Side-chain changes in a nanobody against TPR_4

The target is the tetratricopeptide protein TPR_4 from the Bacteroidota/Chlorobiota group.

Target sequence: MDRLEQLLQFYREDPDDAFTRFALAQEYWKRGEVAQALHFFEELVRDHPDYVGTYYHLARLYRELGRTEDAVRTYRQGIEVARRVGDVKSLAELQDALMALELGEA

Starting nanobody, numbered sequentially along the chain: EVQLVESGGGLVQPGGSLTLSCAASGFTLSSYINAWYRQAPGKKRELVAGVNSGGKTLYMDSVKGRFTISRDNAKNSVYLQMNSLRAEDTAVYYCAAIPGDVDESDYWGQGTLVTVSS

Folding the sequences together gives this model.
């Protein structure tokens, strides 16, 4: 079964679902559809700011595009959200990723 | 160990009912999109019904009003109530859990056969 086709079936029925938007963003990214991936991730930050998974992946996408300042900002946003919602695992992952990025640039 | 185990398939007359069950172990079903697919002989596997992580359901048009998907989080199980069964519903039915992470594989059960025949 084609994963994009599966996800689009669920998306059409519930287009506001954060999980489905998040999965679509990653699937588009894996297929090289960067503009679509960015679109879904940035909509998630706007429409579902407390969906913690967005921030790690969006920051990584900004890094791969060479948009380092956007990546740093996005990691910091994710850290604040992860603290607020009590997601200890995501907090640690975001902090590690931000540290690695900042050390690599120094 | 991660498993999805279907049960409840069998032979039933047209107009009859069956309830399919799918129990998950080794992971939390409600963290995934949960779905029932079916595959008739010589046909592609097709989505029958789904429930997203937030509890919103969807159905293919041919089963709307006849089939109901539900999830019991306490039992880590998903169900498909099938009413008003027709010959064209004959298929192997599969339970699936679809992850949000693109690098994680879908989980599938072994399938349970439903035969609708007079």
């Amino acid at each position: 079964m084609d994963r994009l086709e599966q996800l689009l079936q669920f998306y059409r029925e519930d287009p506001d679902d954060a999980f489905t938007r998040f999965a679509l963003a990653q699937e588009y990214w894996k297929r090289g559809e960067v503009a679509q991936a960015l679109h879904f991730f940035e909509e998630l930050v706007r429409d579902h700011p407390d969906y913690v998974g967005t921030y790690y992946h969006l920051a990584r996408l900004y890094r791969e595009l060479g948009r380092t300042e956007d990546a740093v900002r996005t990691y910091r946003q994710g850290i604040e959200v992860a603290r607020r919602v009590g997601d200890v695992k995501s907090l640690a992952e975001l902090q590690d990723a931000l540290m690695a990025l900042e050390l690599g640039e120094a | 160990e991660v498993q999805l185990v279907e049960s409840g398939g069998g032979l039933v007359q047209p107009g009859g009912s069956l309830t399919l069950s799918c129990a998950a172990s080794g992971f939390t079903l409600s963290s995934y999109i949960n779905a029932w697919y079916r595959q008739a002989p010589g046909k592609k596997r097709e989505l029958v019904a789904g429930v997203n992580s937030g509890g919103k359901t969807l159905y293919m048009d041919s089963v709307k009003g006849r089939f109901t998907i539900s999830r019991d989080n306490a039992k880590n199980s998903v169900y498909l109530q099938m009413n008003s069964l027709r010959a064209e519903d004959t298929a192997v039915y599969y339970c699936a859990a679809i992850p949000g992470d693109v690098d994680e594989s879908d989980y599938w059960g072994q399938g349970t056969l439903v035969t609708v025949s007079s």

All structures and binding effects here are computed predictions, and experiments might show something different.

1. The first variant has glycine in place of Asp101, a CDR3 residue that only grazes the target's Arg3 and Gln26. The predicted effect is strongly negative, and the starting design remains the current lead. No reliable pose emerges. Such faint contacts do not explain the loss; a second glycine beside the nanobody's Gly100 may make the loop too flexible.

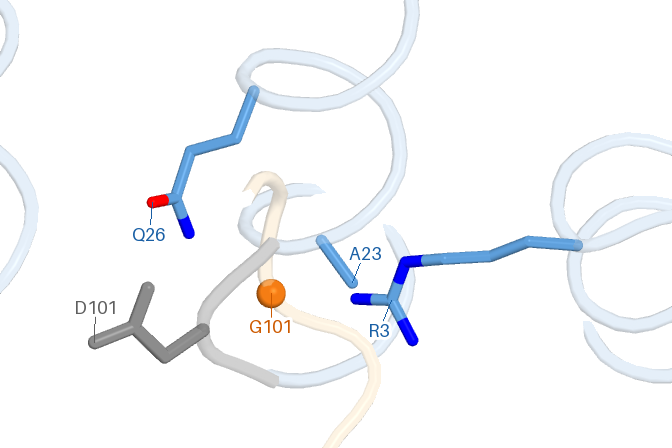
Glycine (orange) in place of Asp101 (gray), overlaid on the starting pose, with target Arg3, Ala23 and Gln26 in blue. Throughout, dashed lines are the polar contacts of just the one model drawn; the description keeps to bonds found in a majority of the models.

2. Tyrosine in place of Ile33 in CDR1 comes with leucine in place of Ile98 in CDR3. Ile33 rests against the target's Phe10 and Phe19, while Ile98 brushes those rings and target Arg3, Gln6 and Leu7. The pair is expected to hurt greatly. The nanobody cannot be placed with confidence, perhaps because one or both new shapes fit the aromatic patch poorly.

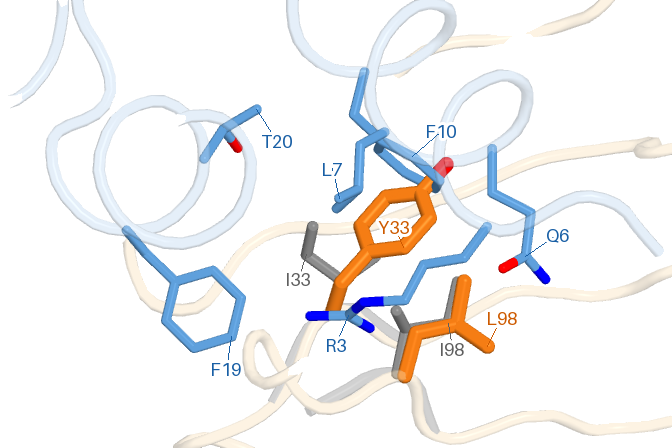
Tyrosine in place of Ile33 and leucine in place of Ile98, overlaid on the starting pose near target Phe10 and Phe19.

3. CDR2 takes phenylalanine in place of Leu58, which lies against the target's Phe10 and Glu13. The change is expected to help, and this variant becomes the current lead. Phe58 keeps both partners, and the nanobody's Lys56 gains a salt bridge to target Asp14. A flat ring probably covers Phe10 and the carbon stem of Glu13 better than leucine does.

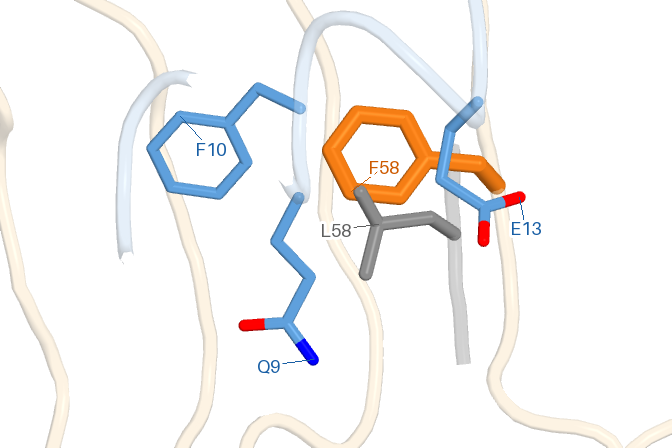
Phenylalanine in place of Leu58, beside target Gln9, Phe10 and Glu13.

4. Leucine returns in place of Phe58, over target Phe10 and Glu13, together with glutamine in place of Pro99, whose CDR3 backbone hydrogen-bonds to target Arg3. The predicted effect is sharply negative. Those contacts survive and Leu58 also reaches target Gln9, but the pose shifts. The Lys56 salt bridge disappears, and framework residues Tyr37 and Leu47 lose target Met1 and Gln9, respectively. Losing the ring probably accounts for part of the cost, and glutamine may add to it.

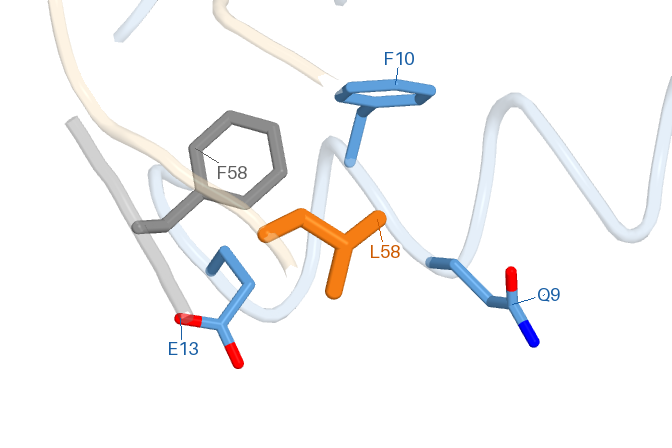
Leucine in place of Phe58, beside target Gln9, Phe10 and Glu13.

5. This variant puts phenylalanine in place of Gly100, a CDR3 residue whose backbone hydrogen-bonds to target Gln26. It is expected to hurt badly. No dependable complex is modelled, which suggests that the loop passes too close to the target helix to admit a ring here.

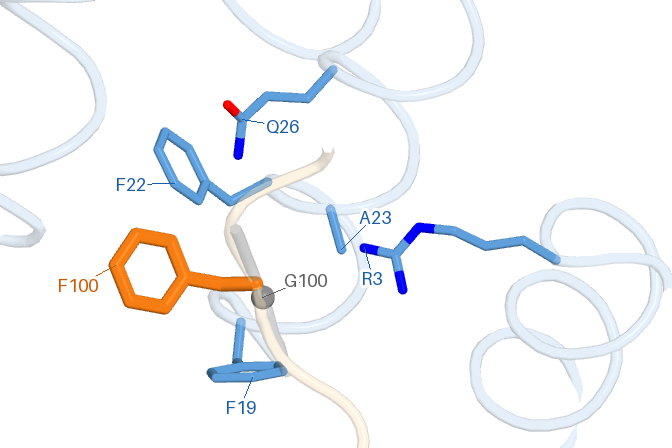
Phenylalanine in place of Gly100, near target Phe19, Phe22, Ala23 and Gln26.

6. Tryptophan in place of Pro99 alters the residue whose backbone holds target Arg3. Here the predicted effect is large and negative. The pose becomes uncertain, plausibly because the bulky indole disturbs how CDR3 sits.

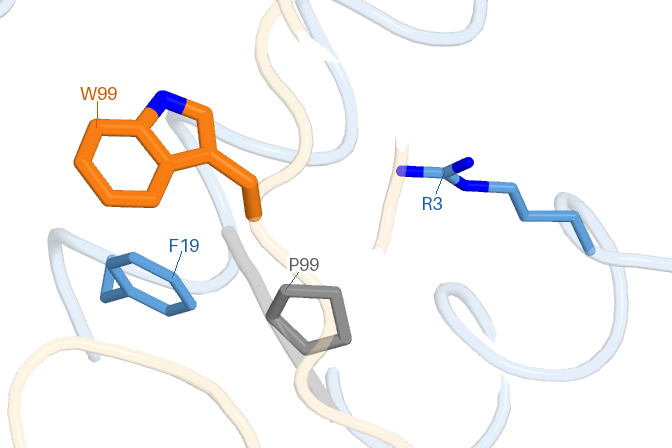
Tryptophan in place of Pro99, near target Arg3 and Phe19.

7. CDR3 receives tryptophan in place of Gly100 and tyrosine in place of Val102. The glycine backbone bonds to target Gln26, and the valine leans on target Gln26 and Lys30. Together the changes are expected to hurt severely. No trustworthy pose results. Crowding at position 100 could suffice, judging from variant 5, so the part played by tyrosine is unknown.

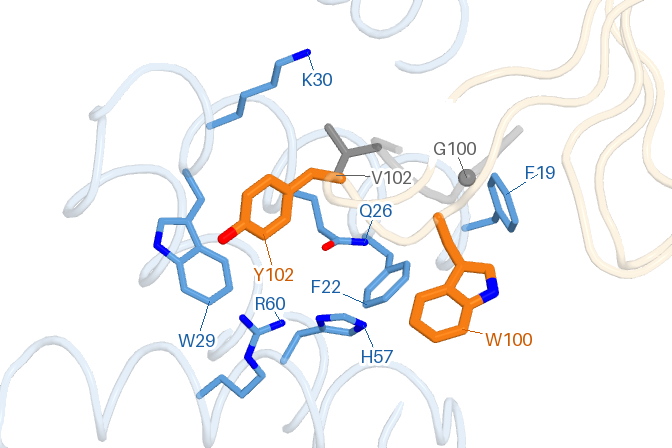
Tryptophan in place of Gly100 and tyrosine in place of Val102, near target Phe22, Gln26 and Lys30.

8. Isoleucine in place of Pro99 accompanies alanine in place of Gly100, where the backbone bonds to target Arg3 and Gln26, respectively. The predicted effect is negative. Both bonds persist, and Ala100 nestles against target Phe19, Phe22 and Ala23. Elsewhere in the nanobody, Tyr32 gains packing, Tyr37 and Ile98 lose some, and Lys56 trades its salt bridge for a hydrogen bond. The added bulk seems to fit only at the price of adjustments across the interface.

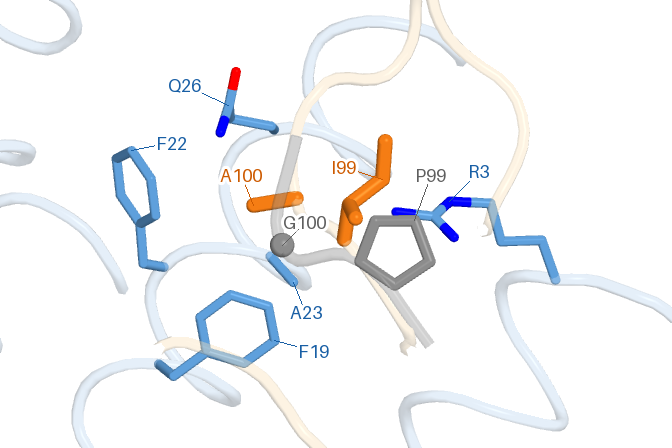
Isoleucine in place of Pro99 and alanine in place of Gly100, near target Arg3, Phe19, Phe22 and Gln26.

9. Histidine in place of Phe58 sets a different ring at the site facing target Phe10 and Glu13. This is expected to hurt greatly, and no convincing pose is found. Since both leucine and phenylalanine do better, the position appears to need a nonpolar surface more than a ring as such.

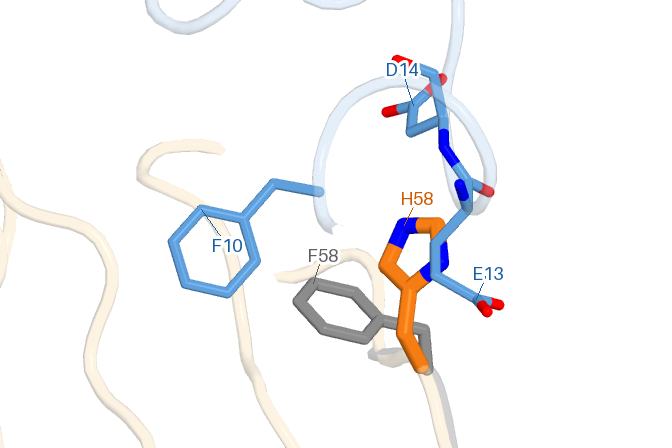
Histidine in place of Phe58, overlaid on the current lead's pose near target Phe10, Glu13 and Asp14.

10. Histidine in place of Ile33, which contacts target Phe10 and Phe19, is paired with phenylalanine in place of Tyr59, a CDR2 residue with no lasting target contact. A strongly negative effect is predicted. His33 keeps both contacts and hydrogen-bonds to target Thr20. The nanobody's Ala35 and Asn52 now meet Phe10, but Leu47 loses it, and the Lys56 salt bridge goes. One hydrogen bond may not repay burying a polar ring, although the change at 59 could also contribute.

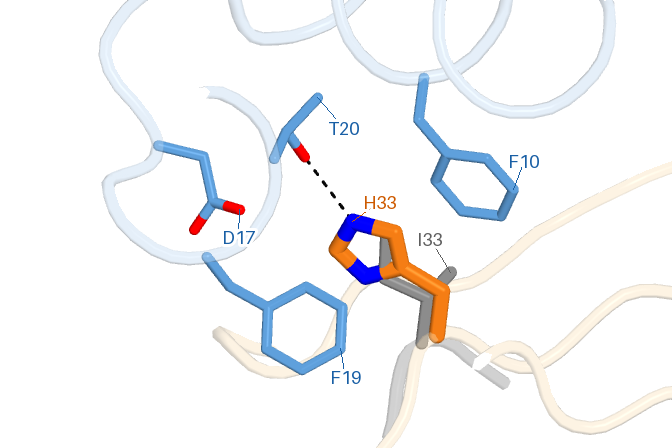
Histidine in place of Ile33, beside target Phe10, Phe19 and Thr20.

11. Tryptophan in place of Tyr32, which skims target Phe19 from CDR1, joins tyrosine in place of Pro99, the backbone partner of target Arg3. The combination is expected to hurt badly. Its placement is unresolved, as in variant 6, so an aromatic residue at 99 is a plausible cause, though neither change is isolated.

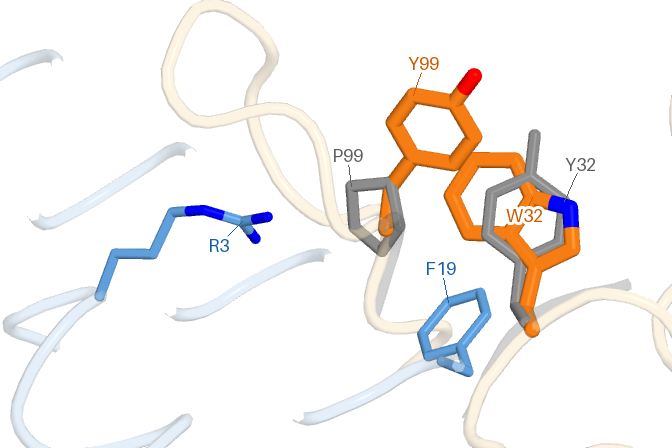
Tryptophan in place of Tyr32 and tyrosine in place of Pro99, overlaid on the current lead's pose near target Arg3 and Phe19.

12. CDR1 takes proline in place of Ile33, against target Phe10 and Phe19. The predicted effect is heavily negative. Pro33 still touches both rings, and the nanobody's Tyr32, Tyr37 and Asn52 gain contacts, but Leu47 parts from Phe10 and the Lys56 salt bridge is lost. Proline probably distorts the backbone and fills the patch less well than isoleucine.

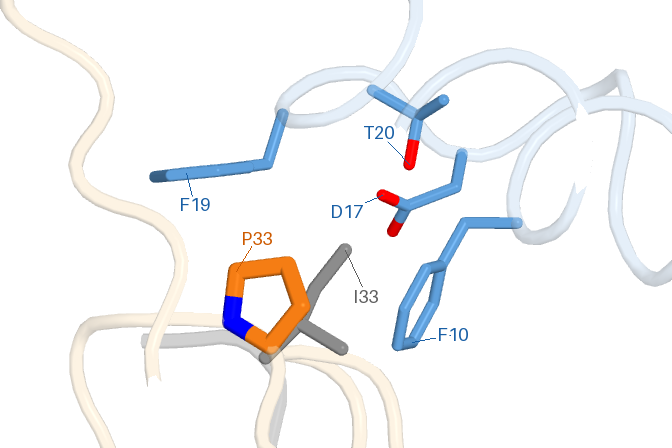
Proline in place of Ile33, beside target Phe10 and Phe19.

13. This variant has tyrosine in place of Lys56, which forms a salt bridge with target Asp14, and alanine in place of Asp101, which grazes target Arg3 and Gln26. It is expected to hurt severely. Tyr56 lies against Asp14 and bonds to the backbone of target Glu13, while Ala101 remains peripheral. The cost may come from removing a positive charge beside acidic residues, from trimming residue 101, or from both.

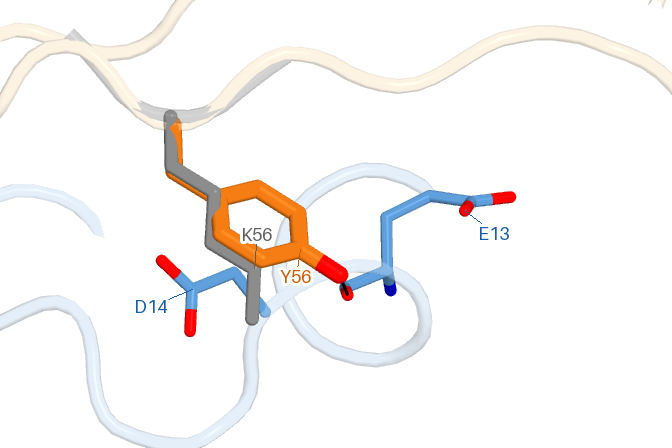
Tyrosine in place of Lys56, beside target Glu13 and Asp14.

14. Phenylalanine in place of Ser31, a CDR1 residue in slight contact with target Phe19, comes with histidine in place of Val102, which rests on target Gln26 and Lys30. The predicted effect is strongly negative. With no credible pose, there are no contacts to show which of the larger side chains is responsible.

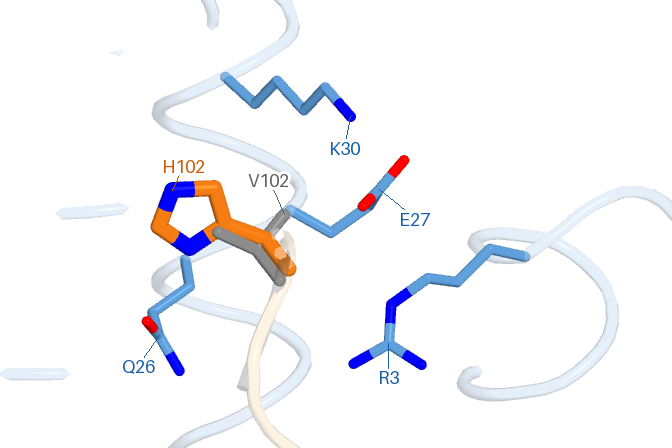
Histidine in place of Val102, overlaid on the current lead's pose near target Gln26, Glu27 and Lys30.

15. CDR2 receives threonine in place of Ser53, which brushes target Asp17 and Phe19, and arginine in place of Gly54, which has no stable partner. The predicted effect is positive, and both changes enter the current lead. Thr53 presses on Phe19, while Arg54 forms salt bridges with target Asp14 and Asp17. Lys56 exchanges its own bridge for a bond to the backbone of target Glu13, and Ile98 loses target Gln6. An extra methyl group by the ring and a positive charge by the acidic loop may both contribute.

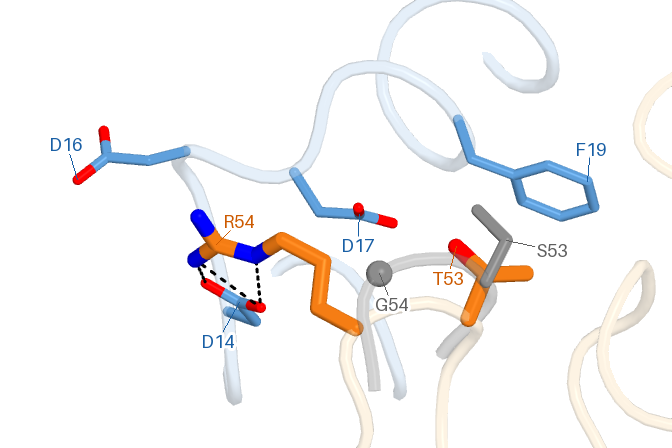
Threonine in place of Ser53 and arginine in place of Gly54, near target Asp14, Asp17 and Phe19.

16. Glycine in place of Asn52, which hydrogen-bonds from CDR2 to target Asp14, is combined with isoleucine in place of Val102, on target Gln26 and Lys30. These changes are expected to hurt greatly. Gly52 makes no lasting contact, whereas Ile102 keeps both partners and adds a backbone bond to Gln26. Loss of the asparagine's bond, perhaps with a looser CDR2, is the likelier cause.

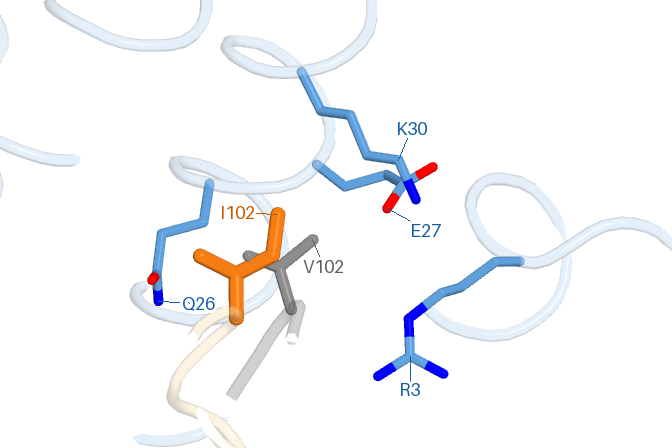
Isoleucine in place of Val102, beside target Gln26, Glu27 and Lys30.

17. CDR3 takes alanine in place of Pro99, the backbone partner of target Arg3, and histidine in place of Asp101, which lightly contacts target Arg3 and Gln26. The pair is expected to help and is carried into the current lead. Ala99 preserves the backbone bond, and His101 settles against target Phe22. A small residue at 99 may let the loop keep its seat while the histidine ring extends the packing, but their shares cannot be separated.

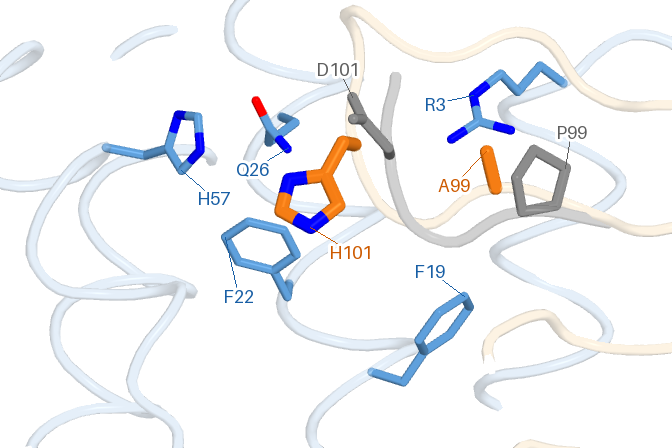
Alanine in place of Pro99 and histidine in place of Asp101, near target Arg3, Phe22 and Gln26.

18. Serine in place of Val102 changes the side chain lying on target Gln26 and Lys30. The predicted effect is roughly neutral, so the current lead keeps valine. Ser102 loses Lys30 but stays against Gln26, hydrogen-bonding to it through both backbone and side chain. The new bonds apparently offset the lost packing.

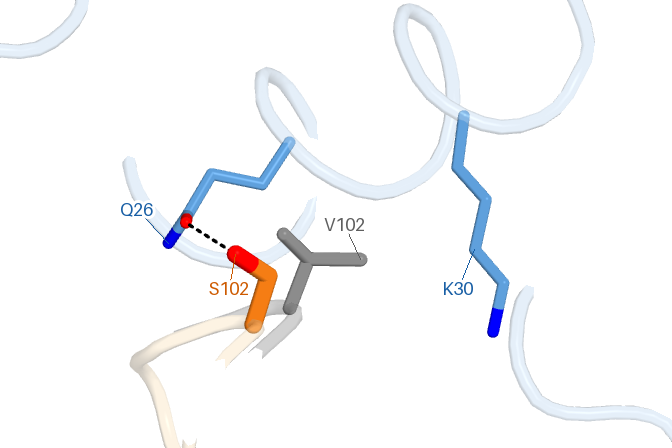
Serine in place of Val102, beside target Gln26 and Lys30.

The best design is variant 17, which carries Thr53, Arg54, Phe58, Ala99 and His101 and is predicted to bind far better than the starting nanobody, with a confidently modelled interface.

Final sequence: EVQLVESGGGLVQPGGSLTLSCAASGFTLSSYINAWYRQAPGKKRELVAGVNTRGKTFYMDSVKGRFTISRDNAKNSVYLQMNSLRAEDTAVYYCAAIAGHVDESDYWGQGTLVTVSS

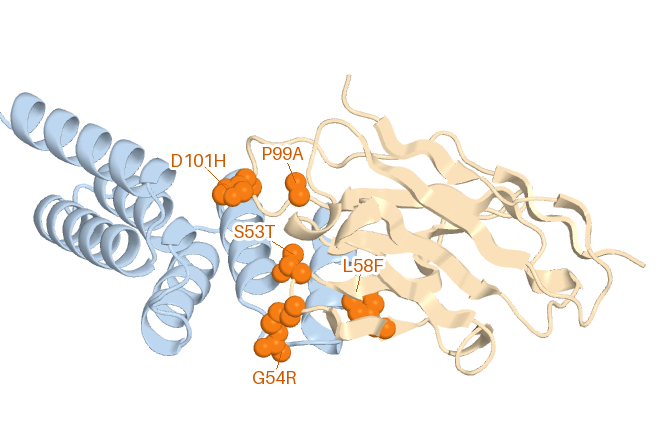
The final complex, with the target pale blue, the nanobody pale orange and the side chains that differ from the start as orange spheres.

The predictions favor nonpolar cover for the target's Phe10 and Phe19, supplied by the nanobody's Ile33 and Phe58 with support from Leu47, Thr53 and Ile98. Beside the target's acidic stretch from Glu13 to Asp17, they favor hydrogen-bond donors and positive charge in CDR2: Asn52, Arg54 and Lys56. The nanobody's Tyr37 and Asp106 add polar links to target Gln6 and Arg3.

In CDR3 they favor small residues at 99 and 100, whose backbones bond to target Arg3 and Gln26. Histidine at 101, tested only alongside Ala99, reaches target Phe22, and either valine or serine serves at 102. They disfavor aromatic bulk at 99 or 100, glycine at 101, proline at 33 and histidine at 58. On the less certain evidence of paired changes, they also argue against polar rings at 33 and against giving up Asn52 or Lys56.